A carboxylate on a protein surface is comfortable in water, and a binder that covers it must replace what the water provides. The site considered here poses that problem repeatedly, with a glutamate-rich helix lying beside loops of mixed character. It belongs to a copper chaperone from Actinomycetes, and the binder is a nanobody.

Target sequence: MSGCCSTNNAQKNNNAGAYTVVGMTCGHCVTSVTEEVGEIAGVRDVSVDLASGALTFNSDQPVSRDAVNAAVREAGYQLA

Starting nanobody: QVQLVESGGGLVQAGGSLRLSCVVSGSFSTRYVLGWYRQAPGKQRELVAAISSKGNITYVDSVKGRFTISKDNAKKTVYLQMNSLKPEDTADYFCNLRDVGGGYEDVWGQGTQVTVSS

Modelled complex:
């Protein structure tokens, strides 16, 4: 129910990202993913949901899937 | 609580060089991104270069090979060396800190003007 509003903001921004992270099983996993994605240049407002694996963010520049994938793998996980 | 102060801007002829400095004061976490952004009149602010706490560096394509970002952890200062300047580099240049480990919103400096004459 509540997910639709986040998606709308991401689409309006054009630089926003929405992905799914696989393999997270604890809260420390969420912190690791949040920090690695947040260190991508220009990325802001990173949100990670442990239960669903949803990863969303805004950015000041376009961010490729490859850049997100690299950050998530640096944290020890995978993109779906 | 965190403050950023830019310096080093000015008027320079095309082909010239400038070095911008940004001194960061206050407390922030060990995980962060320091960046230089610029805004020309009538345009949106755009990323120019960024350096993370781990030393990862990003440049936008228009400045690659001409600009170099670096940091001095002891002085809490980030630099932007701008070489081979072009009139299209004319803009207000802003320093930005994003404290990734602290969850803080972005902190911005007041900006320093760079004007490149042809």
């Amino acid at each position: 129910m509540s997910g639709c509003c986040s998606t709308n903001n991401a689409q309006k921004n054009n630089n926003a990202g929405a992905y799914t992270v696989v393999g997270m099983t604890c809260g420390h996993c969420v912190t690791s993913v949040t920090e690695e994605v947040g260190e991508i240049a220009g990325v802001r407002d990173v949100s990670v949901d442990l239960a669903s694996g949803a990863l969303t963010f805004n950015s000041d520049q376009p961010v490729s899937r490859d850049a997100v994938n690299a950050a998530v793998r640096e944290a020890g996980y995978q993109l779906a | 609580q965190v403050q950023l102060v830019e310096s080093g801007g000015g008027l320079v002829q095309a082909g010239g060089s400038l070095r911008l400095s940004c001194v960061v004061s206050g407390s922030f976490s060990t995980r962060y991104v320091l960046g230089w952004y610029r805004q020309a009149p009538g345009k949106q602010r755009e990323l120019v270069a960024a350096i993370s706490s781990k030393g990862n560096i990003t440049y936008v394509d228009s400045v690659k090979g001409r600009f170099t970002i670096s940091k001095d952890n002891a002085k809490k200062t980030v630099y932007l060396q701008m070489n081979s300047l072009k009139p299209e580099d004319t803009a207000d240049y802003f320093c930005n800190l994003r404290d990734v480990g602290g969850g803080y919103e972005d902190v911005w400096g007041q900006g320093t003007q760079v004007t490149v004459s042809s």

The structures are computed, and every effect on binding comes from a model's assessment of the interface, not from measurement. Numbering runs sequentially along each chain, with no antibody scheme.

At the start, the nanobody's Arg31 and Lys54 pair with the helix glutamates, its Val33 and Val100 lie against that helix, and its Tyr37, Leu47, Ala50, Thr58 and Arg98 meet the loops. Each mutant is compared with the best design so far, called the template.

With N56R+T58Y, both in CDR2, predicted binding is stronger. Asn56 has no steady partner, whereas arginine forms a salt bridge with the target's Glu36. Thr58 rests on the target's Ala41, and the larger tyrosine covers Gln61 as well. Either gain could be responsible, and this mutant becomes the template.

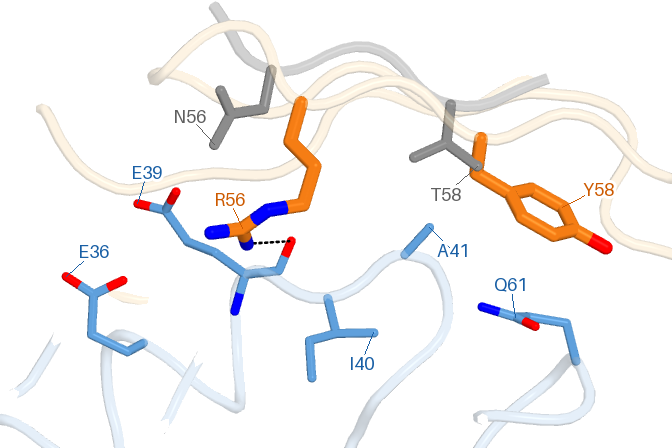
T58Y and N56R near target Glu36, Ala41 and Gln61, with old side chains gray, new ones orange and target residues blue. The close-ups each come from a single predicted structure, whose polar contacts are dashed; the text counts only contacts that most of the models share.

Y58S makes the modelled interaction weaker. Serine only grazes the target's Ala41 and misses Gln61, while the nanobody's Tyr37 and Val100 also lose some packing. The ring probably supplies surface that a small hydroxyl side chain cannot, and the template keeps it.

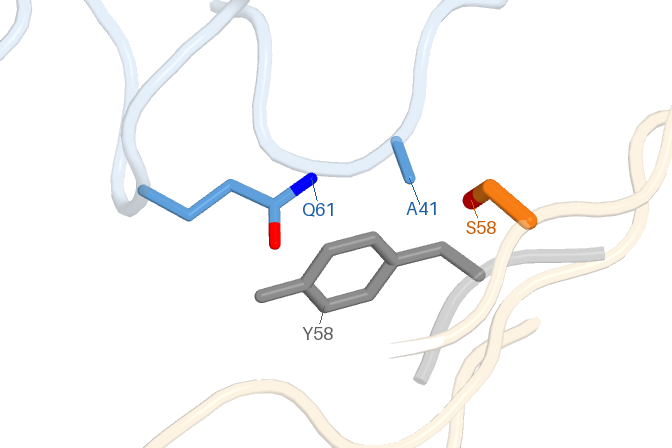
Y58S beside target Ala41 and Gln61.

V100N+Y104L, in CDR3, is inferior by the score. Asn100 gains a hydrogen bond to the backbone of the target's Gly38 but gives up valine's contact with Glu35. Leu104 loses the tyrosine's hold on target Gly38 and Val46. The new bond apparently fails to repay the lost packing, though neither replacement can be blamed individually.

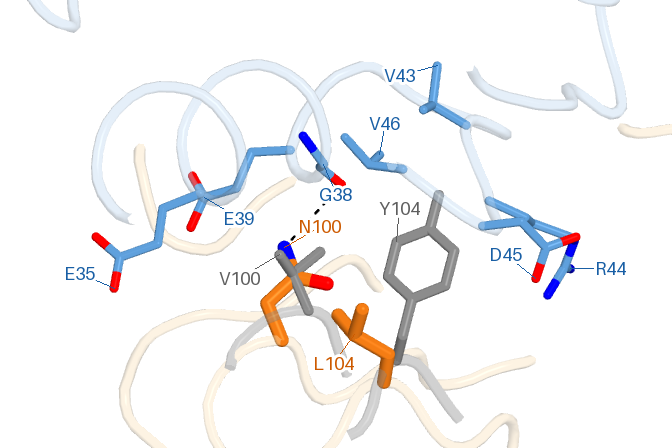
V100N and Y104L with target Glu35, Gly38, Glu39 and Val46.

For V33P+R56N+Y58N, predicted binding is far weaker. The model cannot place this mutant reliably, so only the old contacts are known: Val33 against the target's Glu39, Arg56 paired with Glu36, and Tyr58 over Ala41 and Gln61. Disturbing these together, with a proline constraining CDR1, may leave too little support.

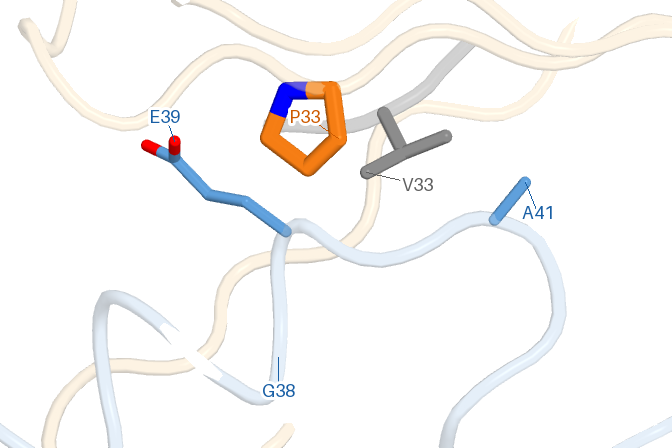
V33P near target Gly38, Glu39 and Ala41.

Y32R+I57L+G103Y makes the modelled interaction much stronger. Arg32 loses the tyrosine's light touch on the target's Glu39, and position 57 has no steady contact before or after. Tyr103 brushes target Thr31 and Glu35, which glycine does not reach, and the backbone of the nanobody's Ser53 gains a hydrogen bond to Glu39. These modest changes do not explain so large a gain. All three replacements enter the template.

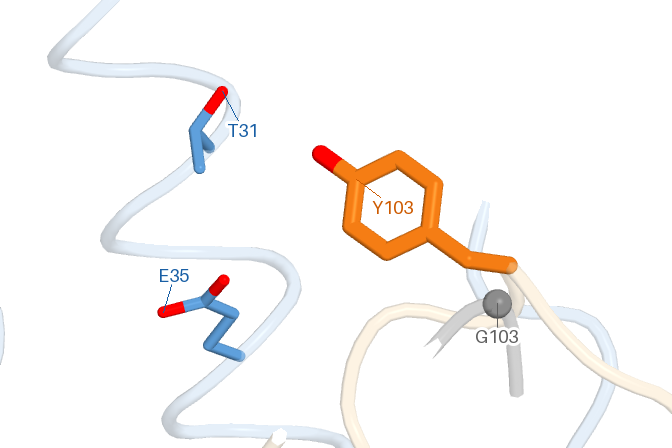
G103Y beside target Thr31 and Glu35.

After K54R+Y58I, predicted binding is far weaker, and no dependable arrangement emerges. In the template, Lys54 bridges to the target's Glu36 and Glu74, and Tyr58 covers Ala41 and Gln61. Arginine preserves the charge, whereas isoleucine swaps a flat ring for a branched chain. That makes position 58 the likelier cause, although this pair cannot establish it.

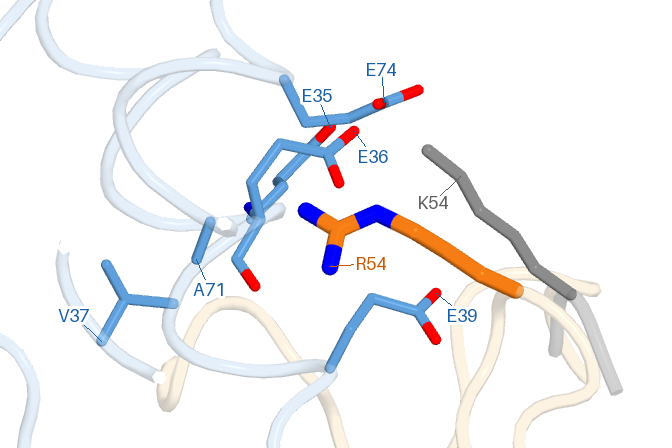
K54R laid onto the earlier design's pose, near target Glu36, Glu39 and Glu74.

R56K+R98K+G101L leaves the score about unchanged. Arg56, by now only skimming the target's Glu39, gives way to a lysine with no steady partner. Arg98 pairs with target Asp60 and bonds to the Gly42 backbone, but lies near the like-charged Arg44; Lys98 instead bonds to the backbone of Gly38, Ile40 and Val43. Leu101 settles against target Thr34 and Glu35. Elsewhere, the nanobody's Tyr37 and Asp106 engage Arg44, while Lys54 loses Glu74. Gains and losses seem to cancel, and the template stands.

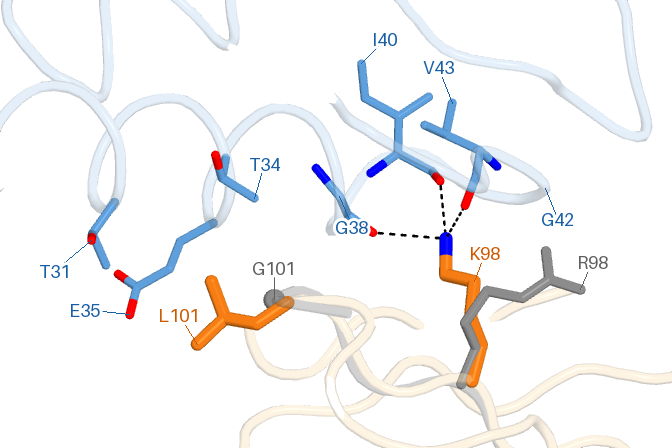
R98K and G101L with target Thr34, Glu35, Gly38, Ile40 and Val43.

The CDR2 replacement S52N is superior by the score. Serine hydrogen-bonds to the side chain of the target's Glu39, while asparagine bonds to its backbone. The longer amide may help by securing a less mobile partner and leaving the carboxylate to neighbours such as the nanobody's Ser53. Asn52 joins the template.

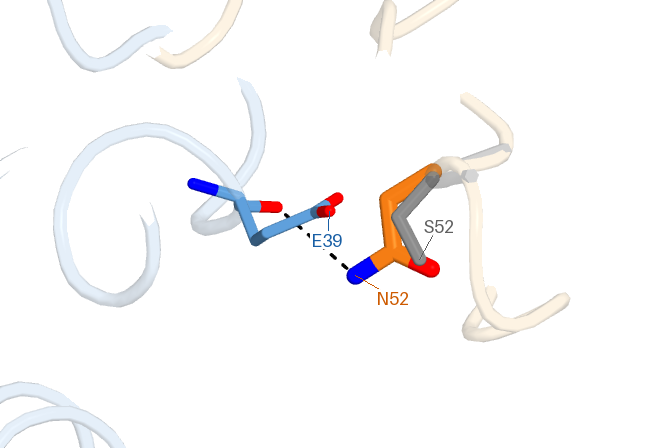
S52N beside target Glu39.

K54R alone leaves predicted binding essentially the same. Arginine keeps the salt bridge to the target's Glu36 and loses the one to Glu74, which therefore seems dispensable. The result also points toward Y58I as the trouble in the earlier pair. The template retains lysine.

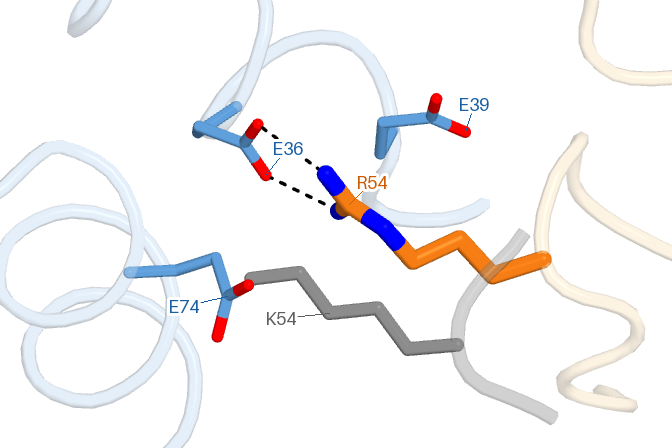
K54R with target Glu36, Glu39 and Glu74.

With Y58A, the modelled interaction gets much weaker. A methyl group scarcely reaches the target's Ala41 and Gln61. Further off, the nanobody's Arg98 leaves target Gly42 and Asp60 for other backbone partners. The tyrosine may thus help position the neighbouring interface as well as supplying its own contacts.

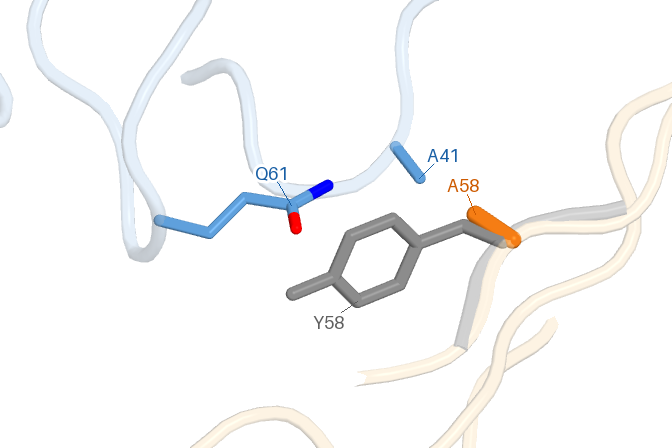
Y58A beside target Ala41 and Gln61.

V33A+Y58N+Y103F is far inferior by the score. Ala33 no longer reaches the target's Glu39, and Phe103 lacks the hydroxyl with which Tyr103 now bonds to Glu35. Asn58 still touches target Ala41 and hydrogen-bonds to Gln61, but the nanobody's Arg31 loses Glu36 and its Arg98 loses Asp60. The cost cannot be divided among the replacements.

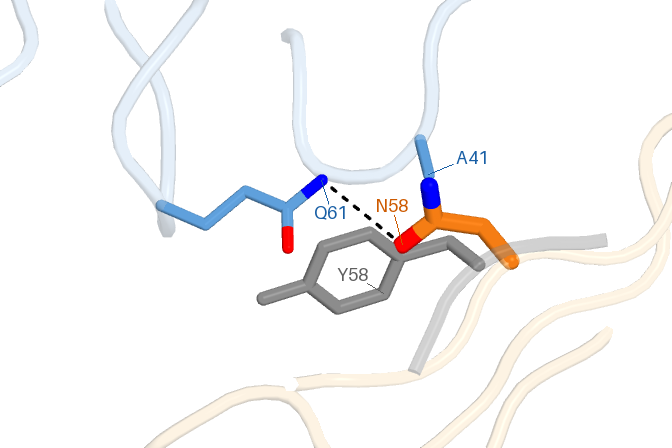
Y58N beside target Ala41 and Gln61.

Predicted binding is much weaker for Y58T+V100N. Threonine keeps the target's Ala41 but not Gln61. Asn100 preserves valine's contacts and adds a hydrogen bond to target Glu39, yet the nanobody's Arg31 loses its salt bridges to Glu36 and Glu39, and Asn52 loses its backbone bond. The new amide may disrupt an already well-supplied polar network, with the missing ring as a further cost.

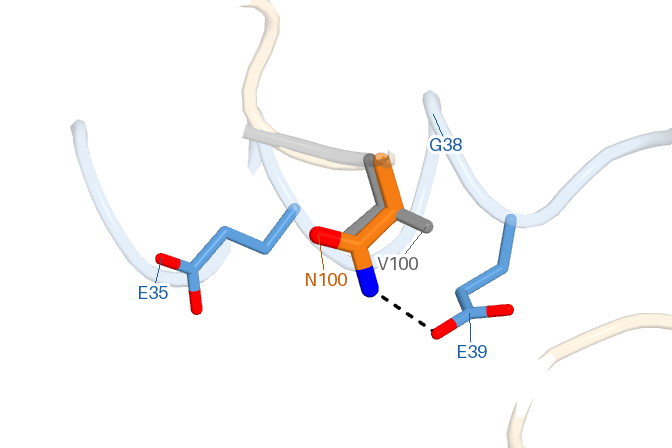
V100N with target Glu35, Gly38 and Glu39.

Y58R+R98L+Y103E weakens the modelled interaction greatly, leaving no trustworthy structure. Leucine cannot reproduce Arg98's bonds to the target's Gly42 and Asp60, glutamate puts negative charge where Tyr103 bonds to target Glu35, and arginine replaces the ring over Ala41 and Gln61. Any of these could be costly.

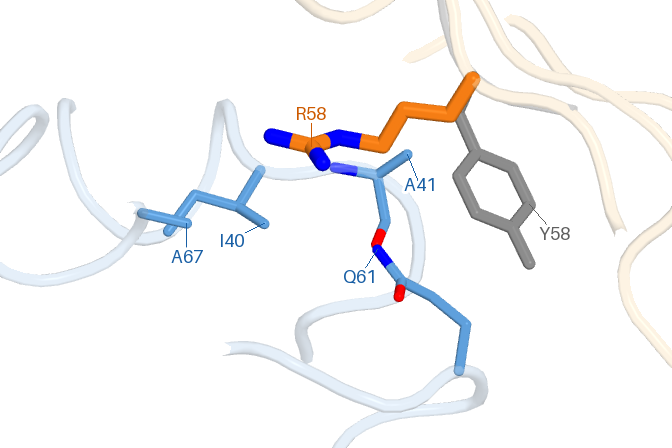
Y58R laid onto the earlier design's pose, near target Ala41 and Gln61.

Y58K on its own is far inferior by the score, and the model again finds no convincing placement. The tyrosine's partners, target Ala41 and Gln61, are uncharged. Lysine presumably offers them poor cover and finds no acid there, however acidic the nearby helix is.

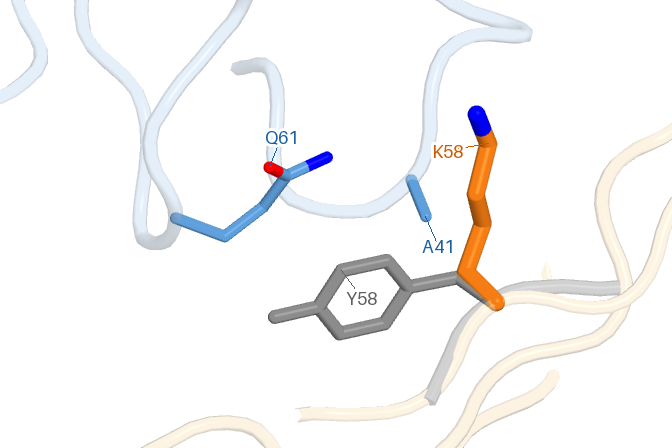
Y58K laid onto the earlier design's pose, beside target Ala41 and Gln61.

With Y58Q+R98K+V100H, predicted binding is far weaker. Each new side chain bonds to the target's backbone: Gln58 at Ala41, Lys98 at Gly38 and Val43, and His100 at Glu35. However, the ring's packing and Arg98's salt bridge disappear, and the nanobody shifts, separating its Tyr37 from target Asp60 and its Arg31 from Glu36. New hydrogen bonds need not mean a better fit.

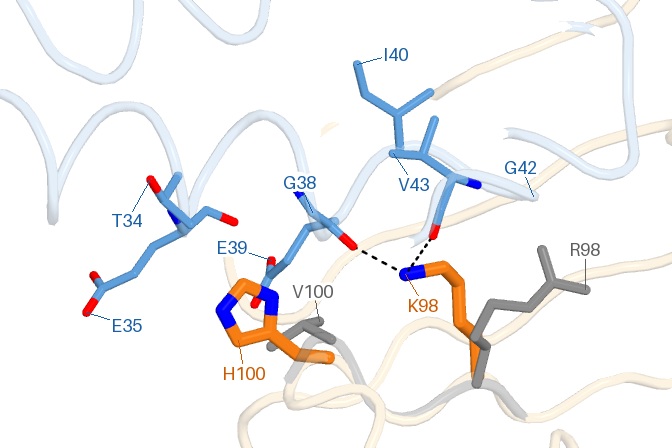
R98K and V100H near target Glu35, Gly38 and Val43, with the old binder laid onto the new pose.

For Y58L+G101N, the modelled interaction is much weaker. Leucine still lies against the target's Ala41 and Gln61, and Asn101, like glycine, meets the helix only lightly. The nanobody's Arg98 and Tyr103 lose hydrogen bonds to target Gly42 and Glu35, respectively. Hydrophobic contact at position 58 may be insufficient without the ring's shape, but Asn101 could also be responsible.

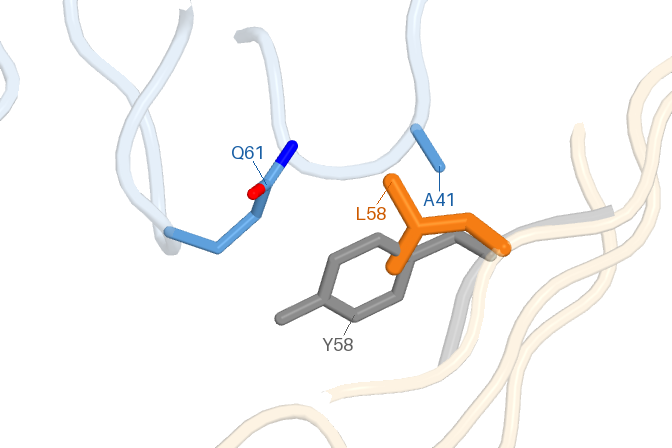
Y58L beside target Ala41 and Gln61, with the old binder laid onto the new pose.

R31L+S53Y+K54R comes out far inferior by the score, with its placement unresolved. Leucine in CDR1 cannot form Arg31's salt bridges to the target's Glu35, Glu36 and Glu39, and a bulky tyrosine replaces the small serine bonded to Glu39. Since K54R alone is neutral, suspicion falls on the other two.

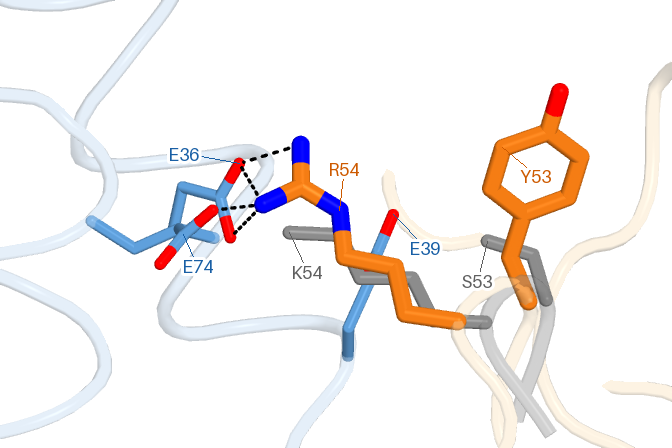
K54R and S53Y near target Glu36, Glu39 and Glu74.

R31L+K54R+R98K also makes predicted binding far weaker. Leu31 makes only glancing contact with the target's Glu35 and Glu39, Arg54 keeps Glu36, and Lys98 trades Asp60 and Gly42 for the backbone of Gly38 and Val43. The nanobody's Asn52 and Tyr103 lose their hydrogen bonds too. K54R and R98K have each appeared in a neutral mutant, so removing the charge at position 31 is the likeliest cause, though it is never isolated.

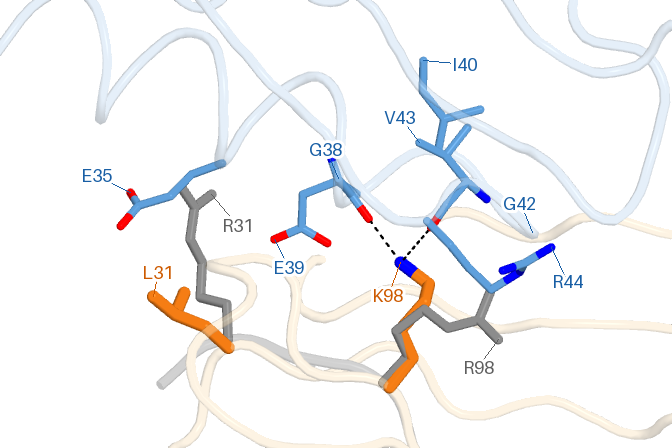
R98K and R31L with target Glu35, Gly38, Glu39 and Val43.

The best design overall is the template carrying Y32R+S52N+N56R+I57L+T58Y+G103Y. Its interface is modelled with confidence, and its predicted binding is much stronger than that of the starting nanobody.

Final nanobody: QVQLVESGGGLVQAGGSLRLSCVVSGSFSTRRVLGWYRQAPGKQRELVAAINSKGRLYYVDSVKGRFTISKDNAKKTVYLQMNSLKPEDTADYFCNLRDVGGYYEDVWGQGTQVTVSS

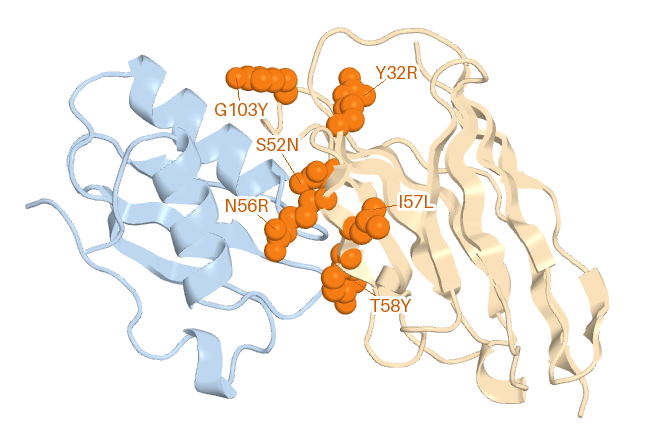
The whole final complex, with the target pale blue, the binder pale orange and side chains that differ from the start as orange spheres.

Against the target's acidic helix, the predictions favor positive charge and well-placed hydrogen-bond donors: Arg31 facing Glu35, Glu36 and Glu39, lysine or arginine at position 54 facing Glu36, and Asn52 and Ser53 at Glu39. The nanobody's Val33 and Val100 add compact nonpolar packing, and Tyr103 offers a hydroxyl to Glu35, although their individual worth is untested.

On the loops, the clearest predicted preference is for tyrosine at position 58, covering target Ala41 and Gln61 alongside the nanobody's Leu47. Tyr37 and Arg98 hold target Asp60, though lysine at position 98 is tolerated in one combination. The predictions argue against a small or positively charged residue at position 58 and, less directly, against aliphatic or amide substitutes there, removing the charge of Arg31, or making position 100 polar at the expense of existing contacts.